The target is an anti-sigma factor antagonist from Streptosporangiales, possibly a single domain of the protein.

Target sequence: MLEESRTTLVVIDMSGVEFCDSTGMNVLLAALKRLRERDGTLELAAPRPAVRKILQVTGLDSVFTVHEAVPEKLLTSEPQ

Starting nanobody (VHH), numbered sequentially: EVQLVESGGGLVQAGGSLRLSCVASGITISGNLLAWYRQPPGNERDWVATILGDDAYYADSVKGRFTVSRDNAKNTLYLQMNSLEPEDTATYYCWDLGYAIWGQGTLVTVSS

Backbone model:
Amino acid sequence: MLEESRTTLVVIDMSGVEFCDSTGMNVLLAALKRLRERDGTLELAAPRPAVRKILQVTGLDSVFTVHEAVPEKLLTSEPQ
Amino acid sequence: EVQLVESGGGLVQAGGSLRLSCVASGITISGNLLAWYRQPPGNERDWVATILGDDAYYADSVKGRFTVSRDNAKNTLYLQMNSLEPEDTATYYCWDLGYAIWGQGTLVTVSS
Repeated sequence: MLEESRTTLVVIDMSGVEFCDSTGMNVLLAALKRLRERDGTLELAAPRPAVRKILQVTGLDSVFTVHEAVPEKLLTSEPQ
Repeated sequence: EVQLVESGGGLVQAGGSLRLSCVASGITISGNLLAWYRQPPGNERDWVATILGDDAYYADSVKGRFTVSRDNAKNTLYLQMNSLEPEDTATYYCWDLGYAIWGQGTLVTVSS
């Protein structure tokens, strides 16, 4: 029954992350890969300017879907 | 001293191929996020490809034509460029996220 499941979407709130190095990017990419193996995906929300710049200069803003703010339909009340 | 040194650029006919090398010294590149960029004449620097571990990612404009790879024993990043077109003309740079450093660049000119 696993293949009849809804596509899993994970959105990571990046608003509390001040920087992201190669280790952090590796974790995000590994998570994306694992979700894609199950027909899911991983998206990033609210990256701070320094992290957004890293995503831009590495081209990973073409790999991840990046939201400027946490999408409304996820309805989190705990800012980070 | 920490350095990235690109090489392999030159003049090539459209439809041709080149392989660029980026040799690292003073650092170990295995496990790092490494990228290739290019700067066409009179334009901004554009992302070309990224490699992290065994996973590679490409800009749409080069997908299927370019292949990024790494040789950990030689501490070298490669960019294999096939089916070259005049719009691929640029200075190509490698970049290492961990040290936030660039190489000096290698010029690729593709003539029609």

All structures here are predicted, and every binding outcome is computed from them rather than measured.

The first candidate combines the nanobody mutations D55->S in CDR2 and L97->V in CDR3. The baseline (the best design so far) is the starting nanobody, whose placement on the target is too uncertain to assign contacts. The modeled complex suggests that the pair loosens binding, so neither is kept. The candidate's placement is also uncertain, leaving the loss unexplained.

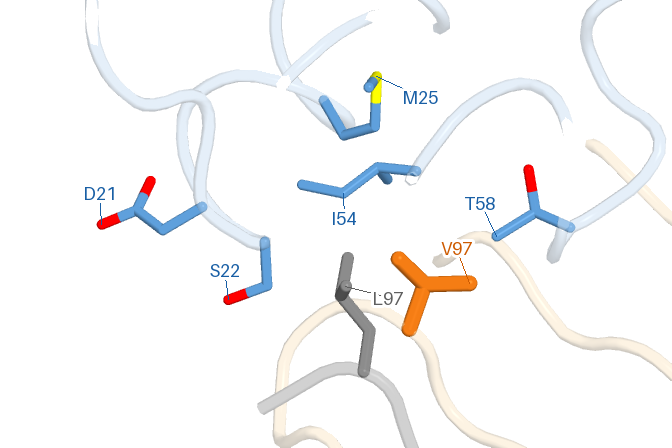
L97->V near target D21, S22 and I54, with the old side chain gray, the new one orange and target residues blue. Throughout, dashed lines are the polar contacts of just the one model drawn; some don't hold up in repeat predictions, and the text doesn't count them.

L33->I changes a CDR1 leucine with no established partner. With it applied, binding is presumably reduced. Isoleucine keeps the size but branches nearer the backbone, so shape may matter, although no dependable contacts show this.

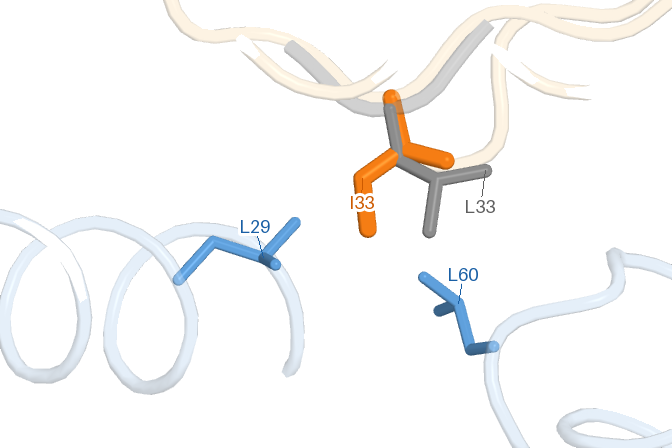
L33->I with target L29 and L60, the old binder overlaid on the new pose.

The next candidate joins L33->Y in CDR1 to L52->Y and Y57->M in CDR2, all at sites with unknown contacts. Scoring the trio suggests poorer binding. Two leucines become bulky aromatics, but the docking remains unresolved and no single mutation can be blamed.

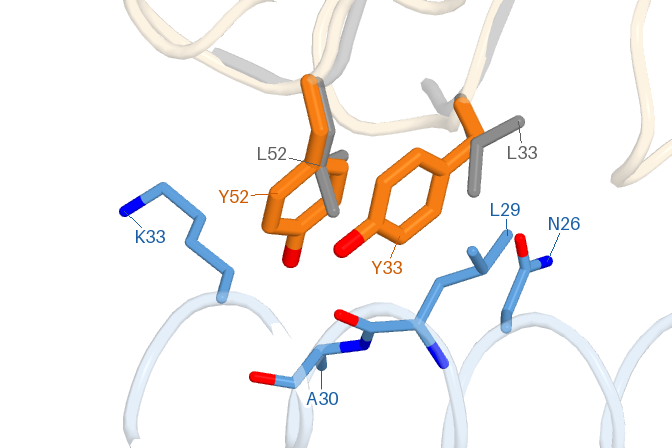
L33->Y and L52->Y with target N26, L29 and K33, the old binder superposed on the new pose.

L97->P alters CDR3 alone, where the leucine's partners are undefined. The variant's predicted binding underperforms the baseline. Proline restricts the backbone and removes an amide hydrogen, which might disturb the loop, though the model offers no firm evidence.

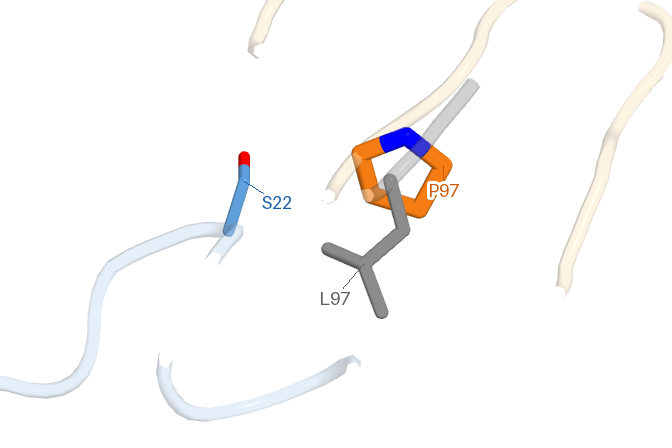
L97->P with target S22, the old binder overlaid on the new pose.

T50->V in CDR2 accompanies L97->F, neither original residue having assignable contacts. Evaluated against the target, this candidate shows a predicted loss in affinity. It gives up a hydroxyl and adds a ring, but without a reliable complex their effects remain obscure.

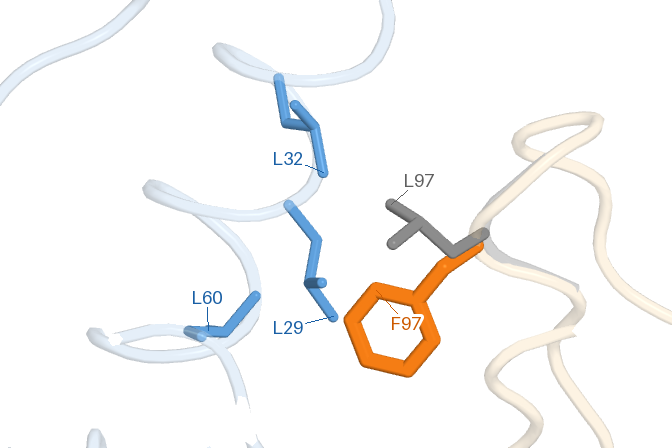
L97->F with target L29, L32 and L60, the old binder superposed on the new pose.

L52->W puts the largest side chain in place of a CDR2 leucine whose surroundings are uncertain. The modeled complex suggests that this weakens binding. Excess bulk is a possible cause, though no trustworthy pose shows a clash.

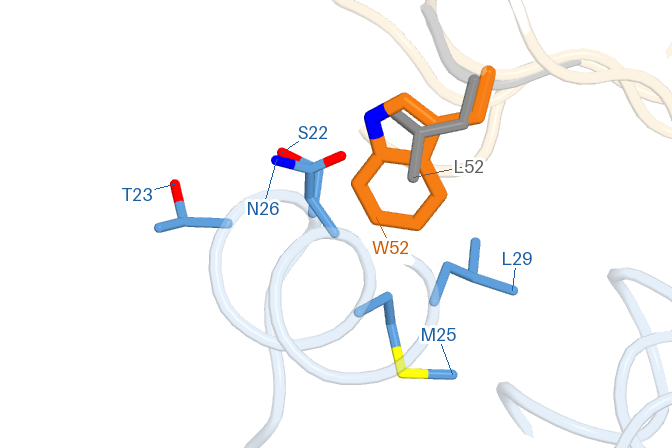
L52->W near target M25, N26 and L29.

L52->M, D55->W and L97->Y together change CDR2 and CDR3, again at residues without known partners. With these applied, binding is presumably reduced. The added aromatic surface yields no well-defined interface, and the individual effects cannot be separated.

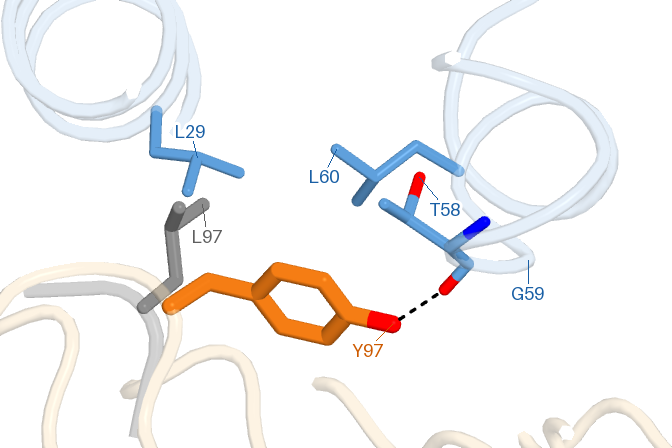
L97->Y with target L29, T58 and L60, the old binder overlaid on the new pose.

Y57->D and L97->D replace two large, uncharged residues of undetermined role with carboxylates. Scoring the pair suggests poorer binding. Burying charge is generally costly, but the orientation is too doubtful to tell whether that happens here.

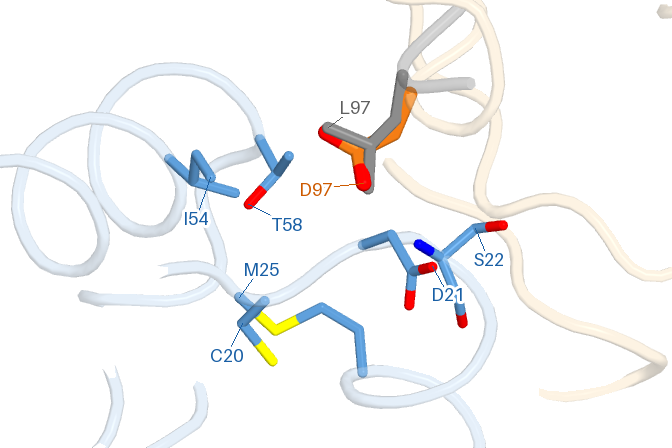
L97->D near target D21, I54 and T58.

G98->L adds a hydrophobic side chain at a CDR3 glycine with no assigned contacts. Predicted binding falls short of the baseline. The candidate has no settled binding mode to explain why.

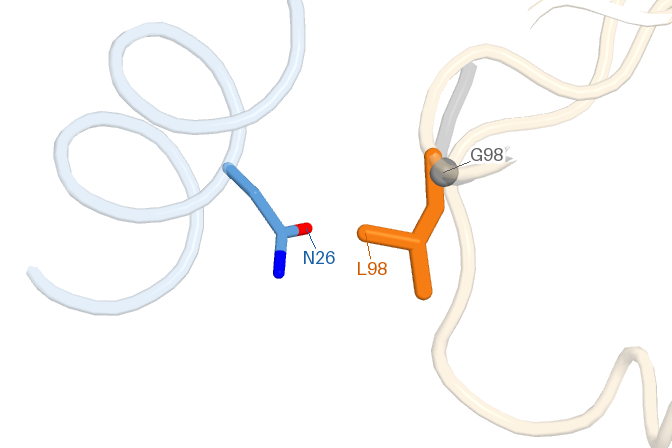
G98->L with target N26, the old binder superposed on the new pose.

T50->S trims a methyl group from a CDR2 threonine whose partners are unresolved. The computed result is a loss in affinity. Since the hydroxyl remains, the methyl may contribute packing or hold the side chain in position, though the model cannot confirm either.

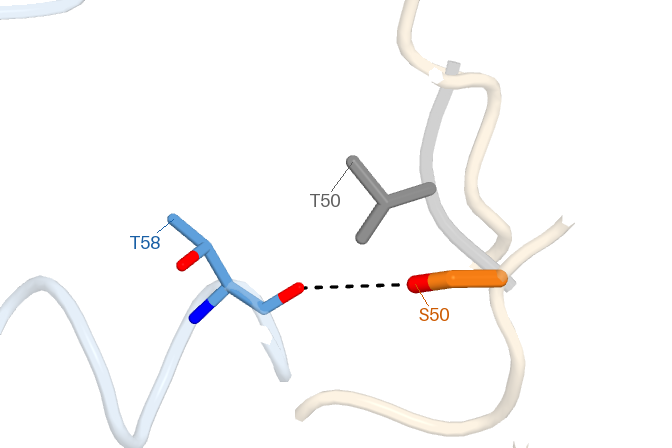
T50->S beside target T58.

L52->V shortens the CDR2 leucine, which has no defined contacts in the baseline. The modeled complex suggests essentially unchanged binding, and the starting design is retained. The pose stays uncertain, but this position seems to tolerate a smaller aliphatic residue better than tryptophan.

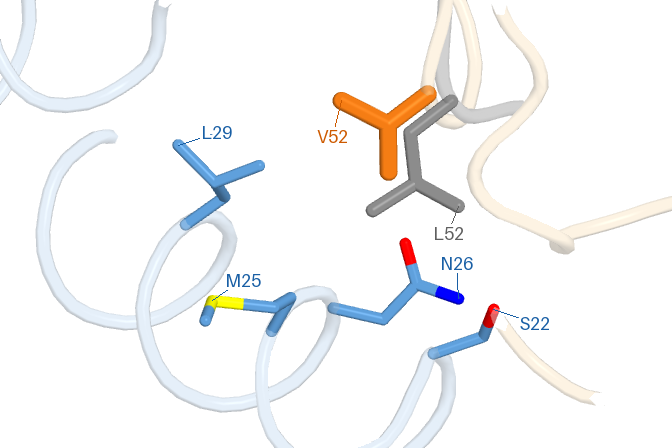
L52->V near target M25, N26 and L29.

Y57->V in CDR2 is paired with G98->E in CDR3, neither old residue having a known partner. With both applied, binding is presumably enhanced, and this candidate becomes the baseline. A credible pose now emerges. Nanobody V57 rests against target V63, while E98 lies against target S22 and hydrogen-bonds to its side chain and backbone. A compact hydrophobic contact and a polar anchor may together settle the complex, although E98 sits near the like charge of target D21. Neither mutation can be credited alone.

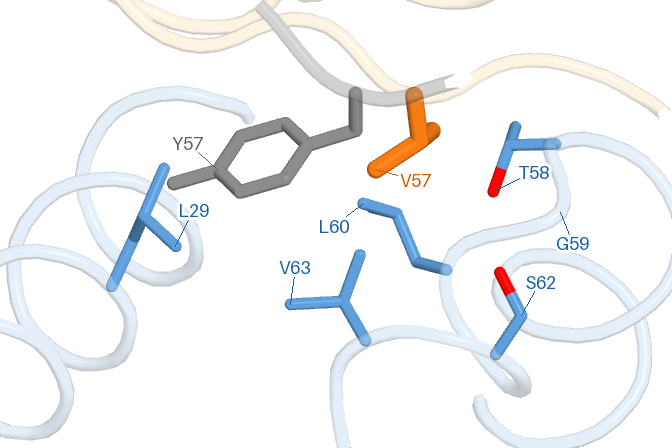
Y57->V near target L29, L60 and V63.

L97->D, now made alone, replaces a leucine that in the new baseline contacts target I54. Scoring it suggests much poorer binding. The defined pose is lost, plausibly because a carboxylate cannot replace nonpolar packing and would add negative charge near target D21.

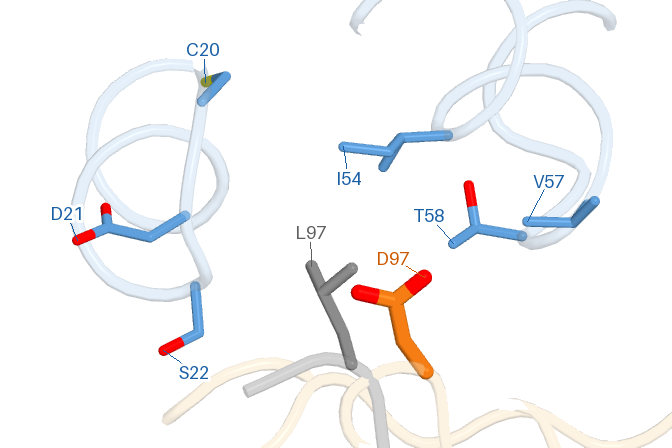
L97->D near target D21, I54 and V57.

L52->F and L97->Y enlarge two leucines, the first nestled against target M25, N26 and L29, the second against target I54. The candidate is predicted to underperform the baseline. Its contacts cannot be assigned with confidence. Rigid rings may fit these helical surfaces less well than leucine, though either mutation could be responsible.

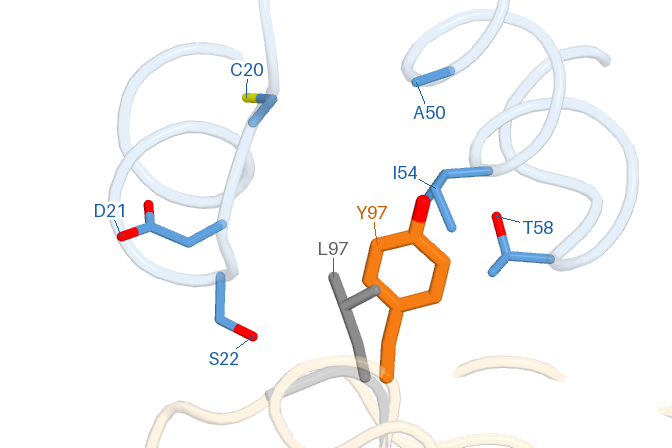
L97->Y with target D21, I54 and T58, the variant overlaid on the earlier design's pose.

L52->N and E98->F swap polarity at two sites. L52 covers target M25, N26 and L29, and E98 hydrogen-bonds to target S22 close to D21. The prediction is a large loss in affinity. No reliable pose survives, perhaps because asparagine offers little hydrophobic surface and the phenylalanine side chain cannot hydrogen-bond.

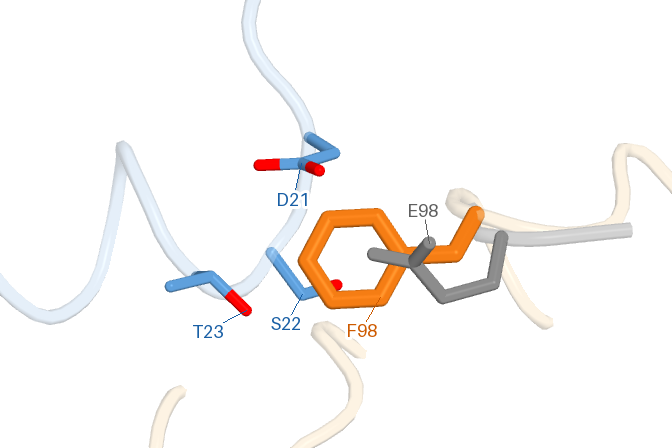
E98->F with target D21, S22 and T23, the variant superposed on the earlier design's pose.

D55->L replaces a CDR2 aspartate that lies against target L29 and K33 and forms a salt bridge with the lysine. The modeled complex suggests that this tightens binding, and it is carried into the baseline. L55 meets target L29 and V63, while neighboring nanobody D54 takes over the salt bridge. Framework Y37 loses its packing against target V57. The likely benefit is that leucine covers a hydrophobic patch without sacrificing the charge pair.

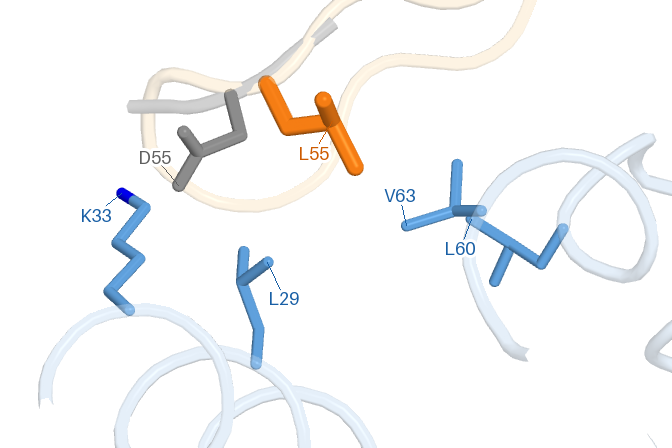
D55->L among target L29, K33, L60 and V63.

L33->V is combined with L97->F. Nanobody L33 touches target T58 and hydrogen-bonds through its backbone to target S22, while L97 sits against target D21 and I54. With both applied, binding is presumably much reduced. The placement becomes uncertain again. Shortening one leucine and enlarging the other may spoil a close fit, consistent with earlier losses at both positions.

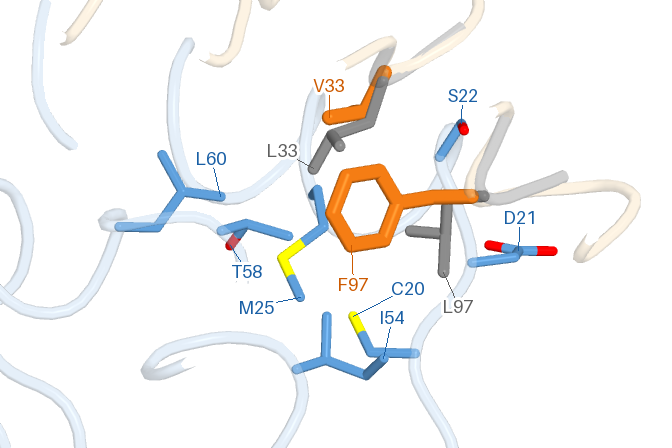
L97->F and L33->V with target S22, I54 and T58, the variant overlaid on the earlier design's pose.

G53->A in CDR2 accompanies E98->N and A100->D in CDR3. In this baseline G53 only grazes target N26, E98 sits near the negative charge of target D21 without its earlier hydrogen bonds, and A100 has no persistent contact. Scoring the trio suggests better binding, and all three are adopted. N98 lies against target S22 and hydrogen-bonds to its side chain and backbone. A53 brushes target N26 and L29, D100 still has no stable partner, and nanobody W95 gains contact with target T58. Restoring the hydrogen bonds without charge repulsion is a plausible explanation, but no candidate isolates it.

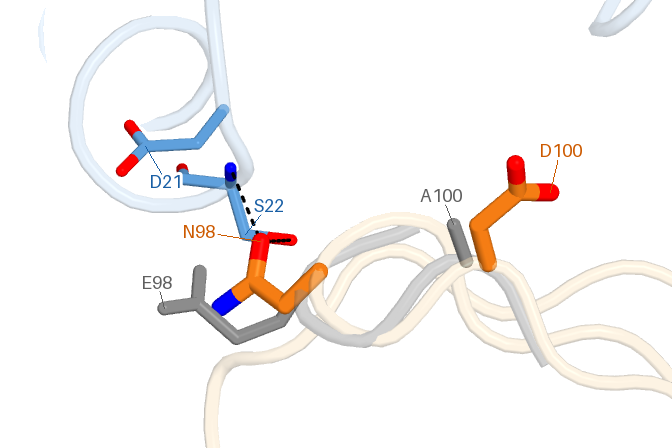
E98->N and A100->D, shown with target D21 and S22.

N98->K replaces the asparagine hydrogen-bonded to target S22 with a long, positive side chain. Its predicted binding underperforms the baseline, so asparagine stays. K98 makes only glancing contact with S22 and forms no salt bridge to target D21. Suitable hydrogen-bond geometry therefore seems to matter more here than opposite charge.

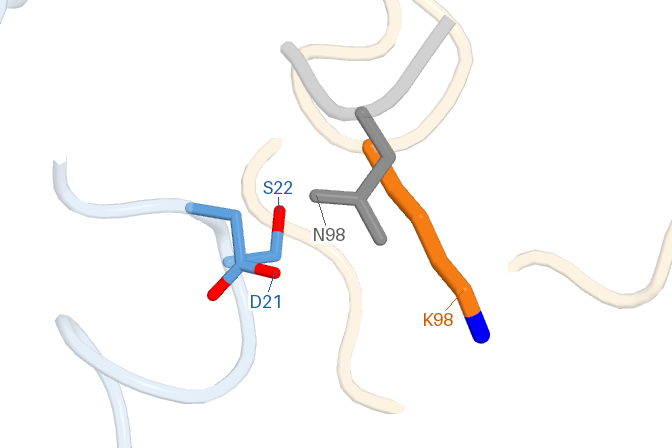
N98->K near target D21 and S22.

The best design overall carries G53->A, D55->L, Y57->V, G98->N and A100->D. It is predicted to bind far better than the start, with a moderately confident interface.

Final sequence: EVQLVESGGGLVQAGGSLRLSCVASGITISGNLLAWYRQPPGNERDWVATILADLAVYADSVKGRFTVSRDNAKNTLYLQMNSLEPEDTATYYCWDLNYDIWGQGTLVTVSS

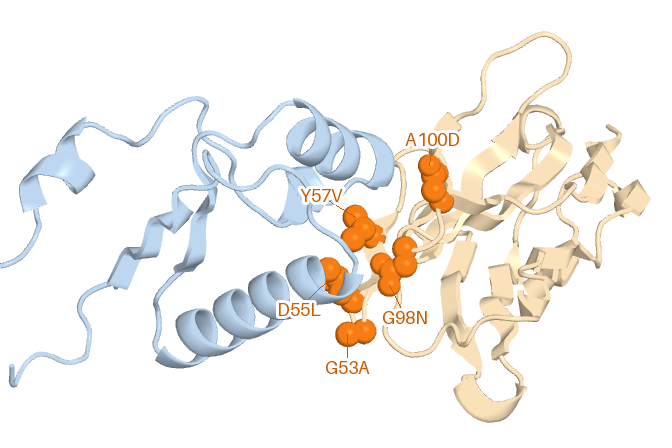
The final complex, with the target pale blue, the binder pale orange and side chains that differ from the start as orange spheres.

The predictions favor aliphatic side chains against this target's helices. Nanobody L52 covers target M25, N26 and L29, L55 covers target L29 and V63, and L97 meets target I54 and D21. Target T58 is a hub, contacted by nanobody L33, T50, W95 and framework W47, with T50 and W47 also hydrogen-bonding to its backbone. Framework Y37 similarly bonds to the backbone of target V57.

Polar contacts complete the modeled interface. A neutral amide at nanobody position 98 suits target S22, which also bonds to the L33 backbone. The nanobody G31 backbone engages target N26, and an acidic residue at position 54 pairs with target K33, leaving position 55 free to be hydrophobic.

The predictions favor retaining L33, T50 and L97, since every candidate altering them fares worse, even with changes as conservative as L33->I or T50->S. They disfavor aromatics at position 52, aspartate or proline at 97, and leucine or lysine at 98. Many of these losses involve combined mutations or uncertain poses, so they are firmer as trends than as mechanisms.